The target is a radical SAM protein from Thermoproteaceae, possibly a single domain of it: MLLTNAYRLTGELLEELRRCAACEVVVGIKTLDVERHRRYTGRPLGPVLRNISALVSAGVKTLFETVLIPGLNGPEDVERVAKFLRENLGGAILIVDPLIPVLGASWRRPTEDELRDAIERARKYVDVRTHMEGRRSRAVVVYPSHNL

The starting design is a 94-residue minibinder: SDPGNARRAIILLAFTDDPDQKRVVILAAYIQLLELFGQDFDEAVRVIRDLVNSIGPDSVKEATVDVGDVRVDITVRGDAARRINTLRVRAVRQ

Predicted structure:
Amino acid sequence: MLLTNAYRLTGELLEELRRCAACEVVVGIKTLDVERHRRYTGRPLGPVLRNISALVSAGVKTLFETVLIPGLNGPEDVERVAKFLRENLGGAILIVDPLIPVLGASWRRPTEDELRDAIERARKYVDVRTHMEGRRSRAVVVYPSHNL
Amino acid sequence: SDPGNARRAIILLAFTDDPDQKRVVILAAYIQLLELFGQDFDEAVRVIRDLVNSIGPDSVKEATVDVGDVRVDITVRGDAARRINTLRVRAVRQ
């Protein structure tokens, strides 16, 4: 299982992924709001959407994940992601998990209601998976920015 | 700090001798280098592939590759007792 933000995808990497039957790619999408995406990731959304299309069109086994981060995204953002996946990719598996803040982080955990709301909204469009509650969850950790 | 313009990173991955796992960890390193530094690391990836594919039990293989202004230090270590190997990639912008 290969985690990516899909900000960059070279033709050579795509070909390597296409030839890797054992590879599953999980694309993290925080929001589909153009301005918030640039604000929070520092990257334009357009290339992300094109790279997602390239992965799927090449037949790379691709799943999606939205981590719910109050103050950054919300249940409405998760719903927009789900709708996009249904309408543009014919469906998908969307993983919806809460942020689990590390010590010293300024972000809060979503409430159970916020998480449930996001999941219910997303399930109107796609197959939604979640690692129930934060207890013993297998959190996907994106290692690291050492520039903090 | 700028996305895709990291100053340094350490990528640490575990893999077995299964050819599929070797392929996966090589590609995981490729994806992470591309996402963190925003440049092409083809030469470093070739070296990583060579070290991963040639690693033996209880052995260590190391290499250093300079890609542009980024120094990439690669270590692959085999552990026969645990039947697991590790790939460590340390990339530092000079």
């Amino acid at each position: 299982m290969l985690l990516t933000n899909a900000y960059r995808l070279t033709g050579e990497l795509l070909e390597e992924l296409r030839r890797c039957a054992a590879c599953e790619v999980v694309v993290g999408i925080k929001t589909l709001d153009v301005e918030r995406h640039r604000r929070y990731t520092g990257r334009p959304l357009g290339p992300v959407l094109r790279n997602i299309s390239a992965l799927v069109s090449a037949g790379v086994k691709t799943l999606f994940e939205t981590v719910l981060i109050p103050g950054l995204n919300g249940p409405e953002d998760v719903e927009r992601v789900a709708k996009f996946l249904r309408e543009n990719l014919g469906g998908a598996i969307l993983i919806v998990d809460p942020l689990i803040p590390v010590l010293g982080a300024s972000w809060r955990r979503p409430t159970e209601d916020e998480l449930r709301d996001a999941i219910e909204r997303a399930r109107k469009y796609v197959d939604v998976r979640t690692h129930m509650e934060g207890r013993r969850s297998r959190a996907v950790v994106v290692y690291p920015s050492h520039n903090l | 700090s700028d996305p895709g313009n990291a100053r340094r990173a350490i990528i640490l991955l575990a893999f077995t001798d299964d050819p599929d796992q070797k392929r996966v960890v090589i590609l995981a390193a490729y994806i992470q280098l591309l996402e963190l530094f925003g440049q092409d690391f083809d030469e470093a990836v070739r070296v990583i592939r060579d070290l991963v594919n040639s690693i033996g039990p209880d052995s260590v293989k190391e290499a250093t590759v300079d890609v542009g202004d980024v120094r990439v230090d690669i270590t692959v270590r085999g552990d026969a007792a645990r039947r697991i190997n590790t790939l460590r990639v340390r990339a530092v912008r000079q």

The site takes in the target's N-terminal strand (L2 to T4), the following loop (N5 to T10) and a helix bearing E12, L13 and E16, with C20, A22, R43 and the C-terminal stretch around it. The binder lays its first helix across this surface: V24, L27 and I31 supply nonpolar contacts, Y30 and E35 hydrogen-bond to target T10 and T4, and L34 rests on the target loop. All structures and effects on binding here come from evaluating computer-generated interfaces, and none is measured.

The I10D/R23H/Y30D/L34Y mutant looks like a far worse binder than the starting design in the prediction, and it has no reliable placement on the target. Binder R23 normally lies against target C20, Y30 against T10 and L13, and L34 against R8 and T10. Aspartate at 30 gives up the ring and brings negative charge near an acidic helix, while another aspartate may disturb the binder's first strand. Any of these changes could be responsible.

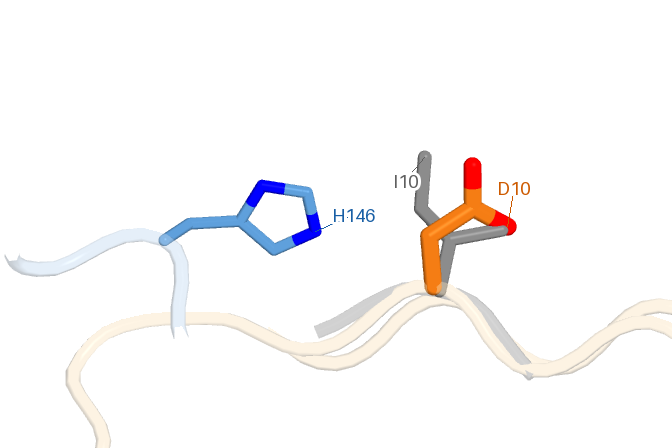
I10D, overlaid on the earlier pose near target H146, with the old side chain gray, the new one orange and target residues blue. Only one of the repeated predictions is pictured each time, with dashes for its possible hydrogen bonds; the text counts only contacts that most of the models share.

I10L/L27I/E35H/D42E is expected to weaken binding greatly, again without a dependable pose. Binder L27 sits against target E16 and C20, and β-branched isoleucine may fit that helical position less well. Histidine at 35 replaces a glutamate that hydrogen-bonds to target T4 and the N5 backbone. D42E keeps a negative charge at a position close to target E12.

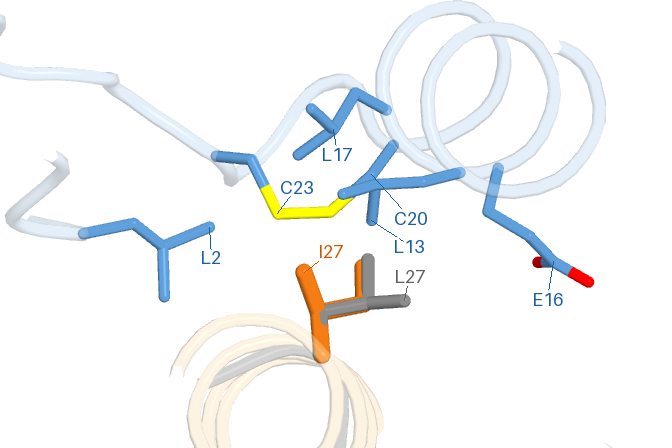
L27I, overlaid on the earlier pose, with target L2, L13, E16, L17 and C20.

For D20I/R23L/L34P/E35L, the predicted consequence is much poorer binding, and the models settle on no complex. All the replacements fall in the binding helix, including those at D20 and R23, which lie against target A22 and C20. Proline at 34 is likely to distort the helix, and leucine at 35 cannot make the glutamate's side-chain hydrogen bonds.

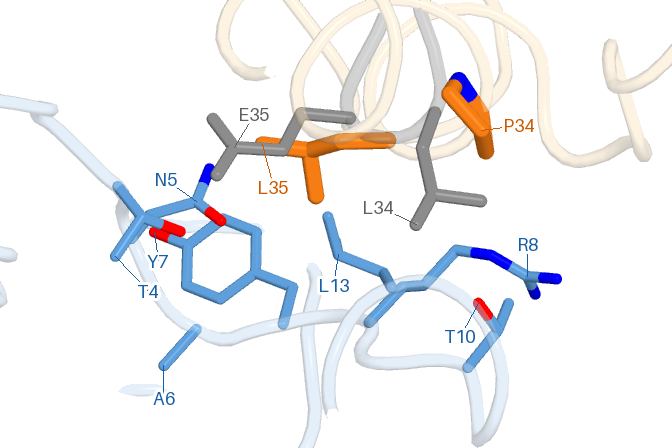
E35L and L34P, overlaid on the earlier pose, with target T4, N5, R8 and T10.

Computed binding strength for L34D/D50A is far lower than for the working design, still the starting sequence, and the pose is uncertain. Binder D50, in the second helix, has no lasting target contact, so suspicion falls on position 34. Aspartate might seem a good partner for target R8, but it probably cannot replace leucine's nonpolar packing against that residue and T10.

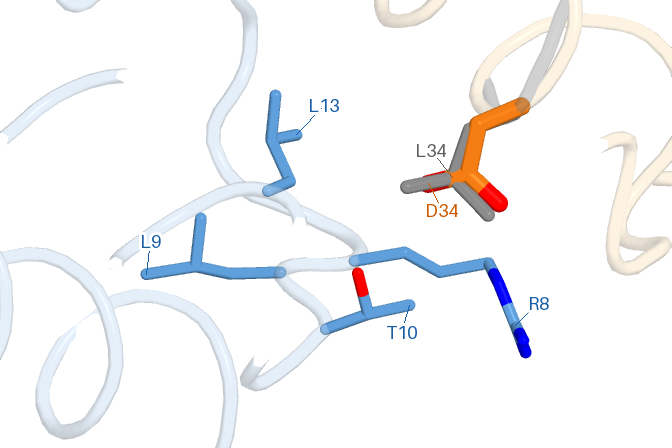
L34D, overlaid on the earlier pose, with target R8, L9, T10 and L13.

All told, R8Q/L36A is predicted to bind much more weakly, with no convincing pose. Neither binder R8, in the first strand, nor binder L36, in the first helix, touches the target consistently, so the contacts do not explain this. Shortening the leucine might loosen the binder's own packing.

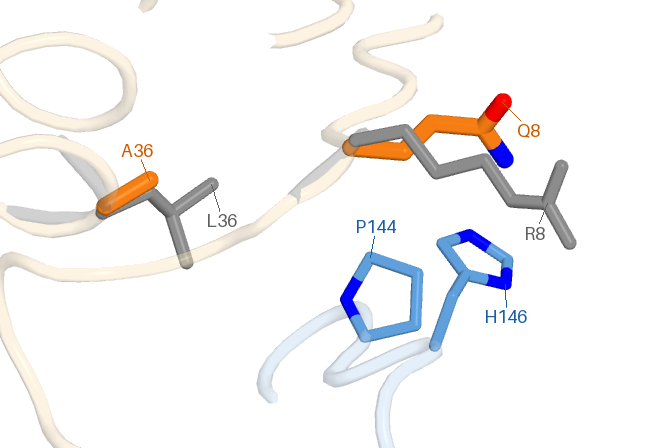
R8Q and L36A, overlaid on the earlier pose, with target P144 and H146.

Modelled binding after P3D/A6V/I10L/L36I deteriorates sharply, and the binder's position becomes unclear. Of these binder residues only P3 has a regular contact, a backbone hydrogen bond to target R43. Losing proline's rigidity could unsettle that loop, though the other, milder replacements cannot be cleared.

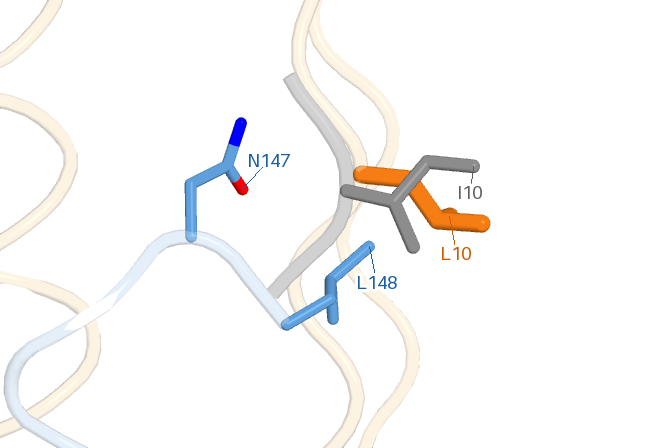
I10L, with target N147 and L148.

L27H/L34M looks like a much poorer binder than the working design, with no trustworthy pose computed. Both binder leucines face the target, L27 at E16 and C20, and L34 at R8 and T10. Histidine puts a polar ring into a largely nonpolar patch, and methionine is more flexible than leucine, so either could loosen the fit.

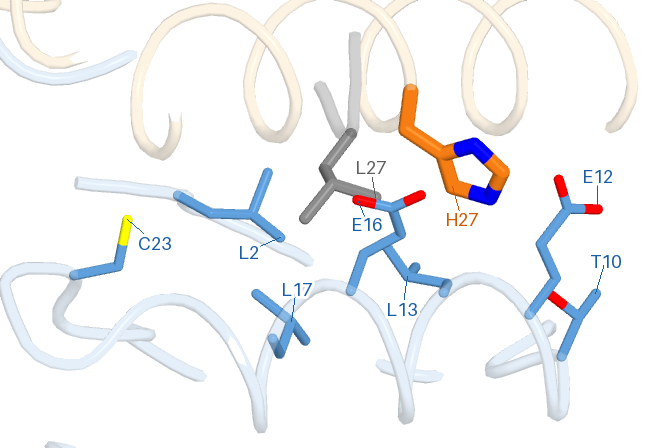
L27H, with target L2, L13, E16 and L17.

S1Q/L27N is expected to weaken binding severely, and no clear complex emerges. Binder S1 is a terminal residue without a persistent contact, which makes L27N the likelier cause. Asparagine is close to leucine in size, but its polar amide is probably a poor match for target C20 and the aliphatic part of E16.

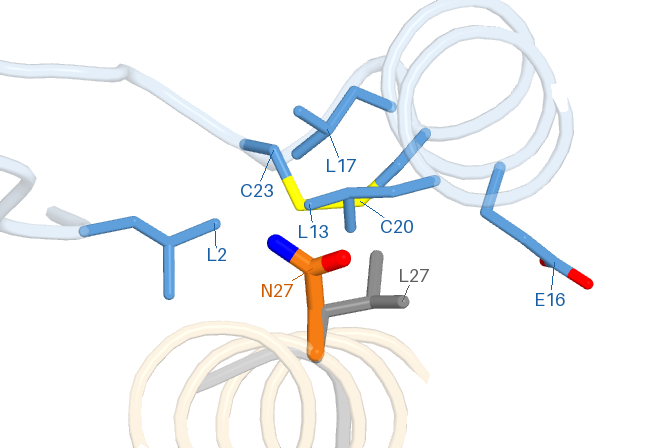
L27N, overlaid on the earlier pose, with target L13, E16, L17 and C20.

With A6K/Y30L, predicted binding worsens greatly and the pose is unresolved. Binder A6 lies in the N-terminal loop with no regular partner. Leucine at 30 stays hydrophobic but lacks both the hydroxyl that bonds to target T10 and the ring that covers L13. Either loss could matter, as could the added lysine.

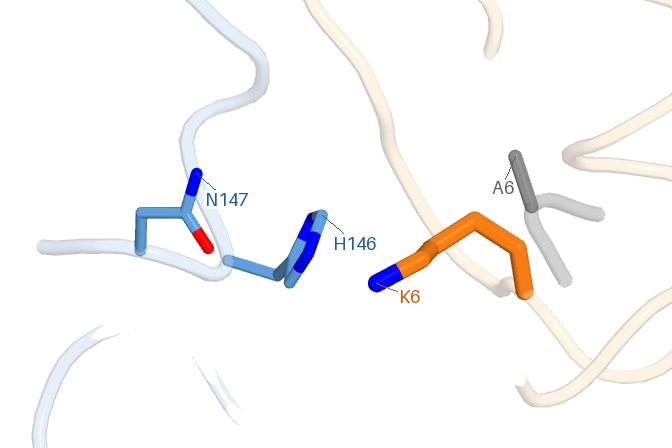
A6K, with target H146 and N147.

Predicted binding strength for R8E/Y30H/I31V/I84T falls far below that of the working design, without a reliable pose. Binder I31 reaches target L2, T4 and L13, and valine shortens that reach, while histidine at 30 offers a smaller, more polar ring. Binder R8 and I84 are strand residues without stable target contacts, so any effect from them may run through the fold.

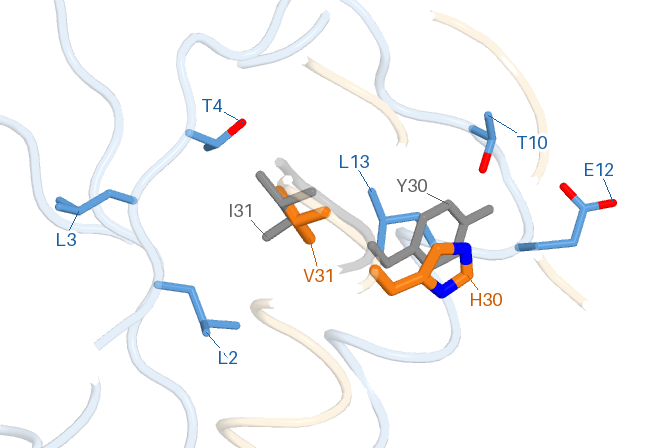
I31V and Y30H, with target L2, T4, T10 and L13.

Overall, G4A/Q21E/I26T/R46K is predicted to bind more strongly, and it becomes the working design. Binder Q21 had no consistent partner, whereas E21 forms a salt bridge with target R138, a plausible source of the gain. Binder A4 brushes target R43 much as glycine did, and now grazes target R8 too. Positions 26 and 46 make no lasting contact before or after. Elsewhere, binder R8 gains a backbone hydrogen bond with target S145, L27 reaches target L17, and L36 meets target P144. No single replacement can be credited.

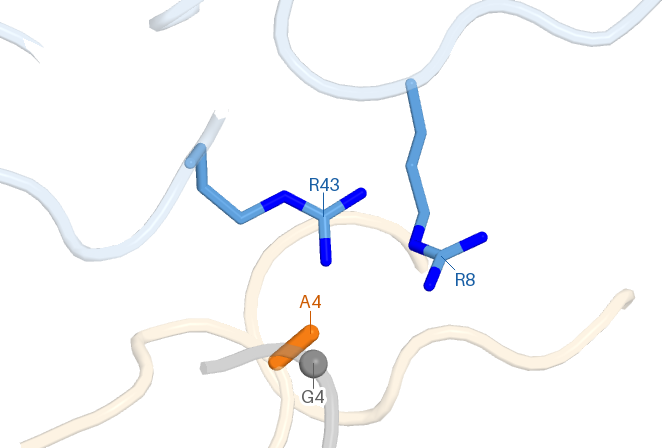
G4A, with target R8 and R43.

After R7I/R23F, modelled binding deteriorates badly relative to this new working design, and the pose is lost. Binder R7 had been lying along target N147 and L148 and making a backbone hydrogen bond with S145, while R23 lay against target C20. Long, flexible arginines may suit these edges better than stiffer hydrophobic side chains, and removing both also strips positive charge.

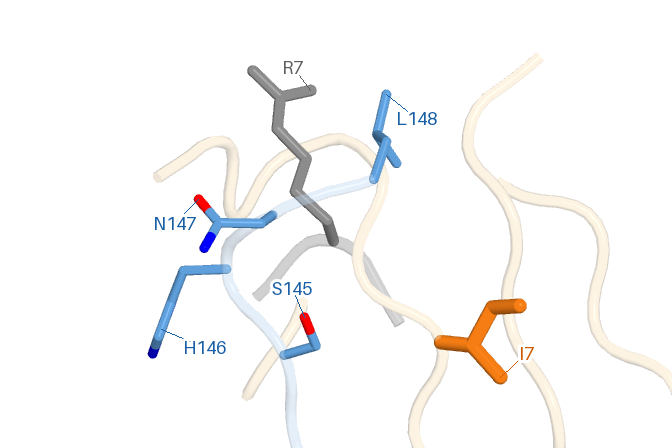
R7I, overlaid on the earlier pose, with target S145, H146, N147 and L148.

E21Q/E35S looks like a far weaker binder in the models, with no settled placement. Glutamine at 21 gives up the salt bridge to target R138, and serine at 35 is probably too short to reach target T4 and N5. Since the starting design docks with Q21, I suspect E35S more, although it is not tested alone.

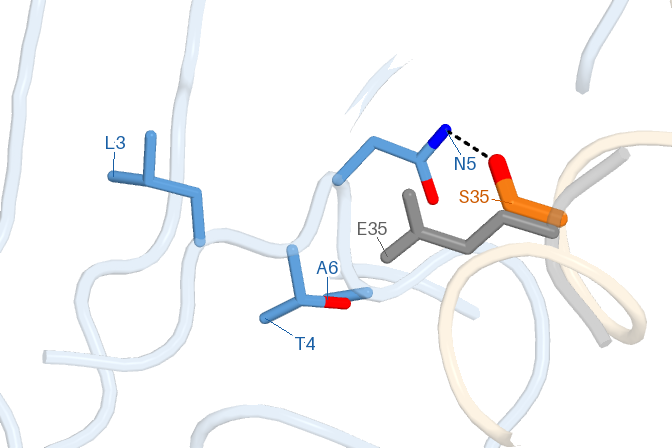
E35S, with target L3, T4, N5 and A6.

A4Q/Q32T is expected to weaken binding, though the complex holds together. Binder Q4 makes more contact than alanine did, resting on target Y7 and R43 and hydrogen-bonding to the T41 backbone, and binder A14 gains a backbone bond with target R138. However, Q32 had hydrogen-bonded to the backbone of target L3 and lain against V140 and V142, and the shorter threonine keeps only V142. Binder L27 also loses target L17. The losses along the helix seem to outweigh the peripheral gains.

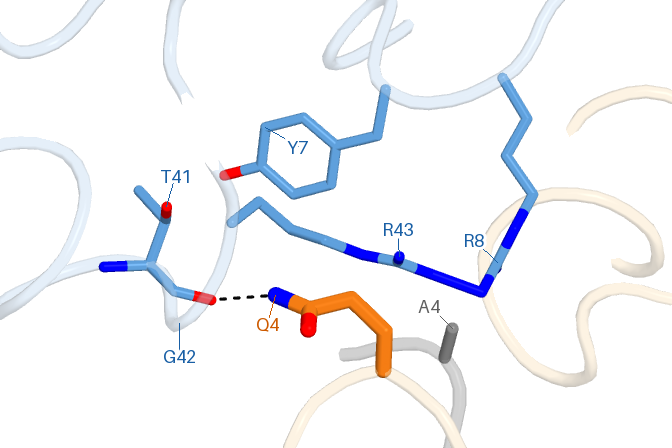
A4Q, with target Y7, T41 and R43.

For Y30W/K46R, the prediction is that binding improves, and both replacements are carried forward. Tryptophan gives up the tyrosine's hydrogen bond to target T10 but spreads over E12, L13 and E16, where tyrosine packed only against L13. K46R restores the original arginine and shows no steady contact, so the larger ring is the likelier explanation. That would fit the poor results of mutants carrying the smaller aspartate, leucine or histidine at 30. Binder A4 now rests on target R43 and L34 adds target L9, while binder R8 loses its bond to S145 and I31 slips off T4.

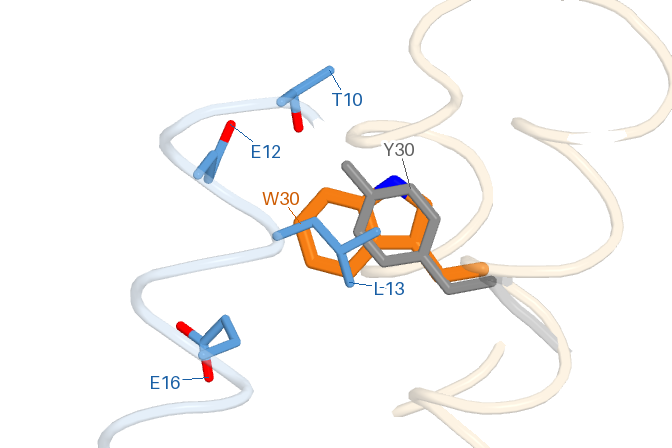
Y30W, with target T10, E12, L13 and E16.

Computed binding strength for A4P/I11K/L27M/L34H is far below that of the tryptophan-bearing working design, and no credible pose remains. Proline may disrupt the backbone hydrogen bond from binder A4 to target R43, and lysine puts a charge into the first strand, where I11 had no regular target contact. Both interface leucines also go: L27 from target E16 and C20, and L34 from target R8, L9 and T10.

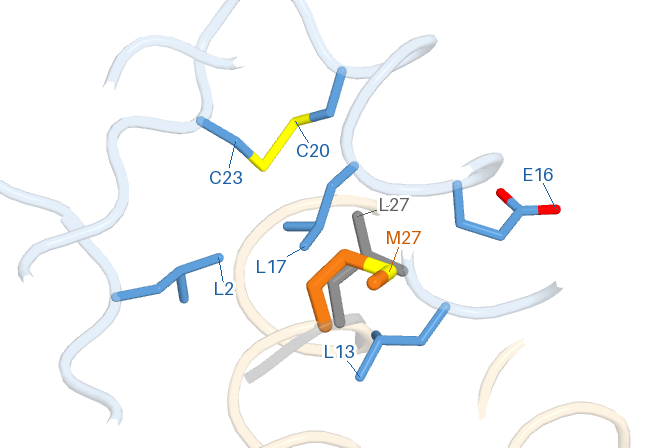
L27M, with target L13, E16, L17 and C20.

On balance, R8Q/I10L is predicted to bind far more weakly, although it keeps a pose. Both binder positions only skim the target's V140 to P144 stretch, before and after. The visible losses lie elsewhere: binder A4 no longer packs against target R43, and binder N5 and L34 lose their hydrogen bonds to target R8, while I31 regains T4. A shift in the first strand may be passed on to the neighbouring loop, but the direct contacts do not account for so large a drop.

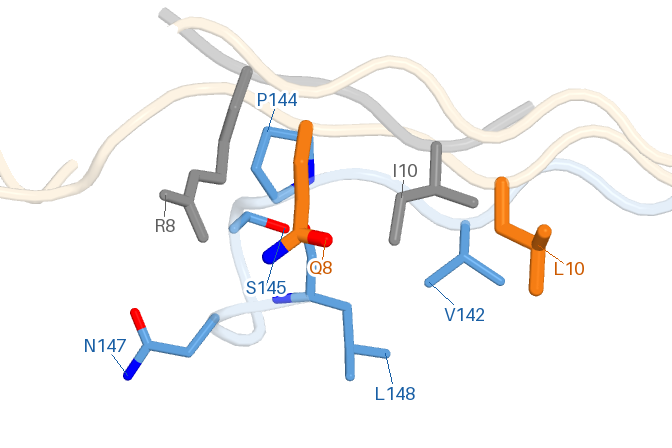
I10L and R8Q, with target V142, P144, S145 and N147.

The best design overall is the Y30W/K46R mutant, which differs from the start by G4A/Q21E/I26T/Y30W. It has a confidently modelled interface and is predicted to bind far better than the starting design.

Its sequence is: SDPANARRAIILLAFTDDPDEKRVVTLAAWIQLLELFGQDFDEAVRVIRDLVNSIGPDSVKEATVDVGDVRVDITVRGDAARRINTLRVRAVRQ

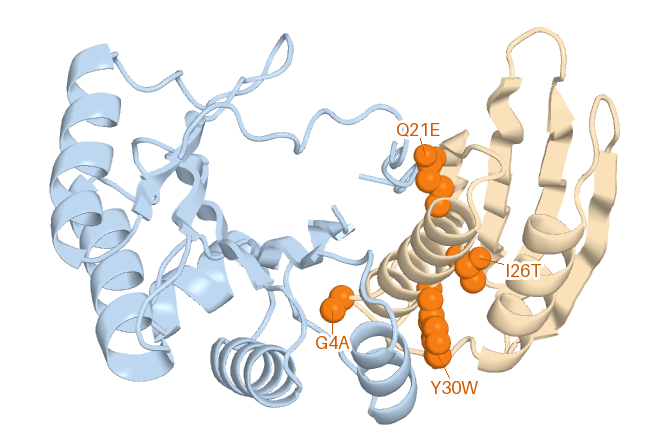
The whole final complex, with the target pale blue, the binder pale orange and side chains that differ from the start as orange spheres.

For this target, the predictions favor a binder helix with a nonpolar centre and polar anchors at either end. The centre is binder V24, L27, I31 and L34, set against target L2, L13, C20 and the R8 to T10 loop, with a large aromatic residue at 30 covering E12, L13 and E16. The anchors are a glutamate at 21 for target R138, a glutamine at 32 for the L3 backbone and a glutamate at 35 for T4 and N5. A small alanine at binder position 4 sits well against target R43.

The predictions argue against replacing binder L27, L34 or E35, shrinking residue 30, or disturbing binder R7, R8, I10 and R23, even though some of these hardly touch the target. Every mutant changes several residues at once, so these preferences are inferred from combinations.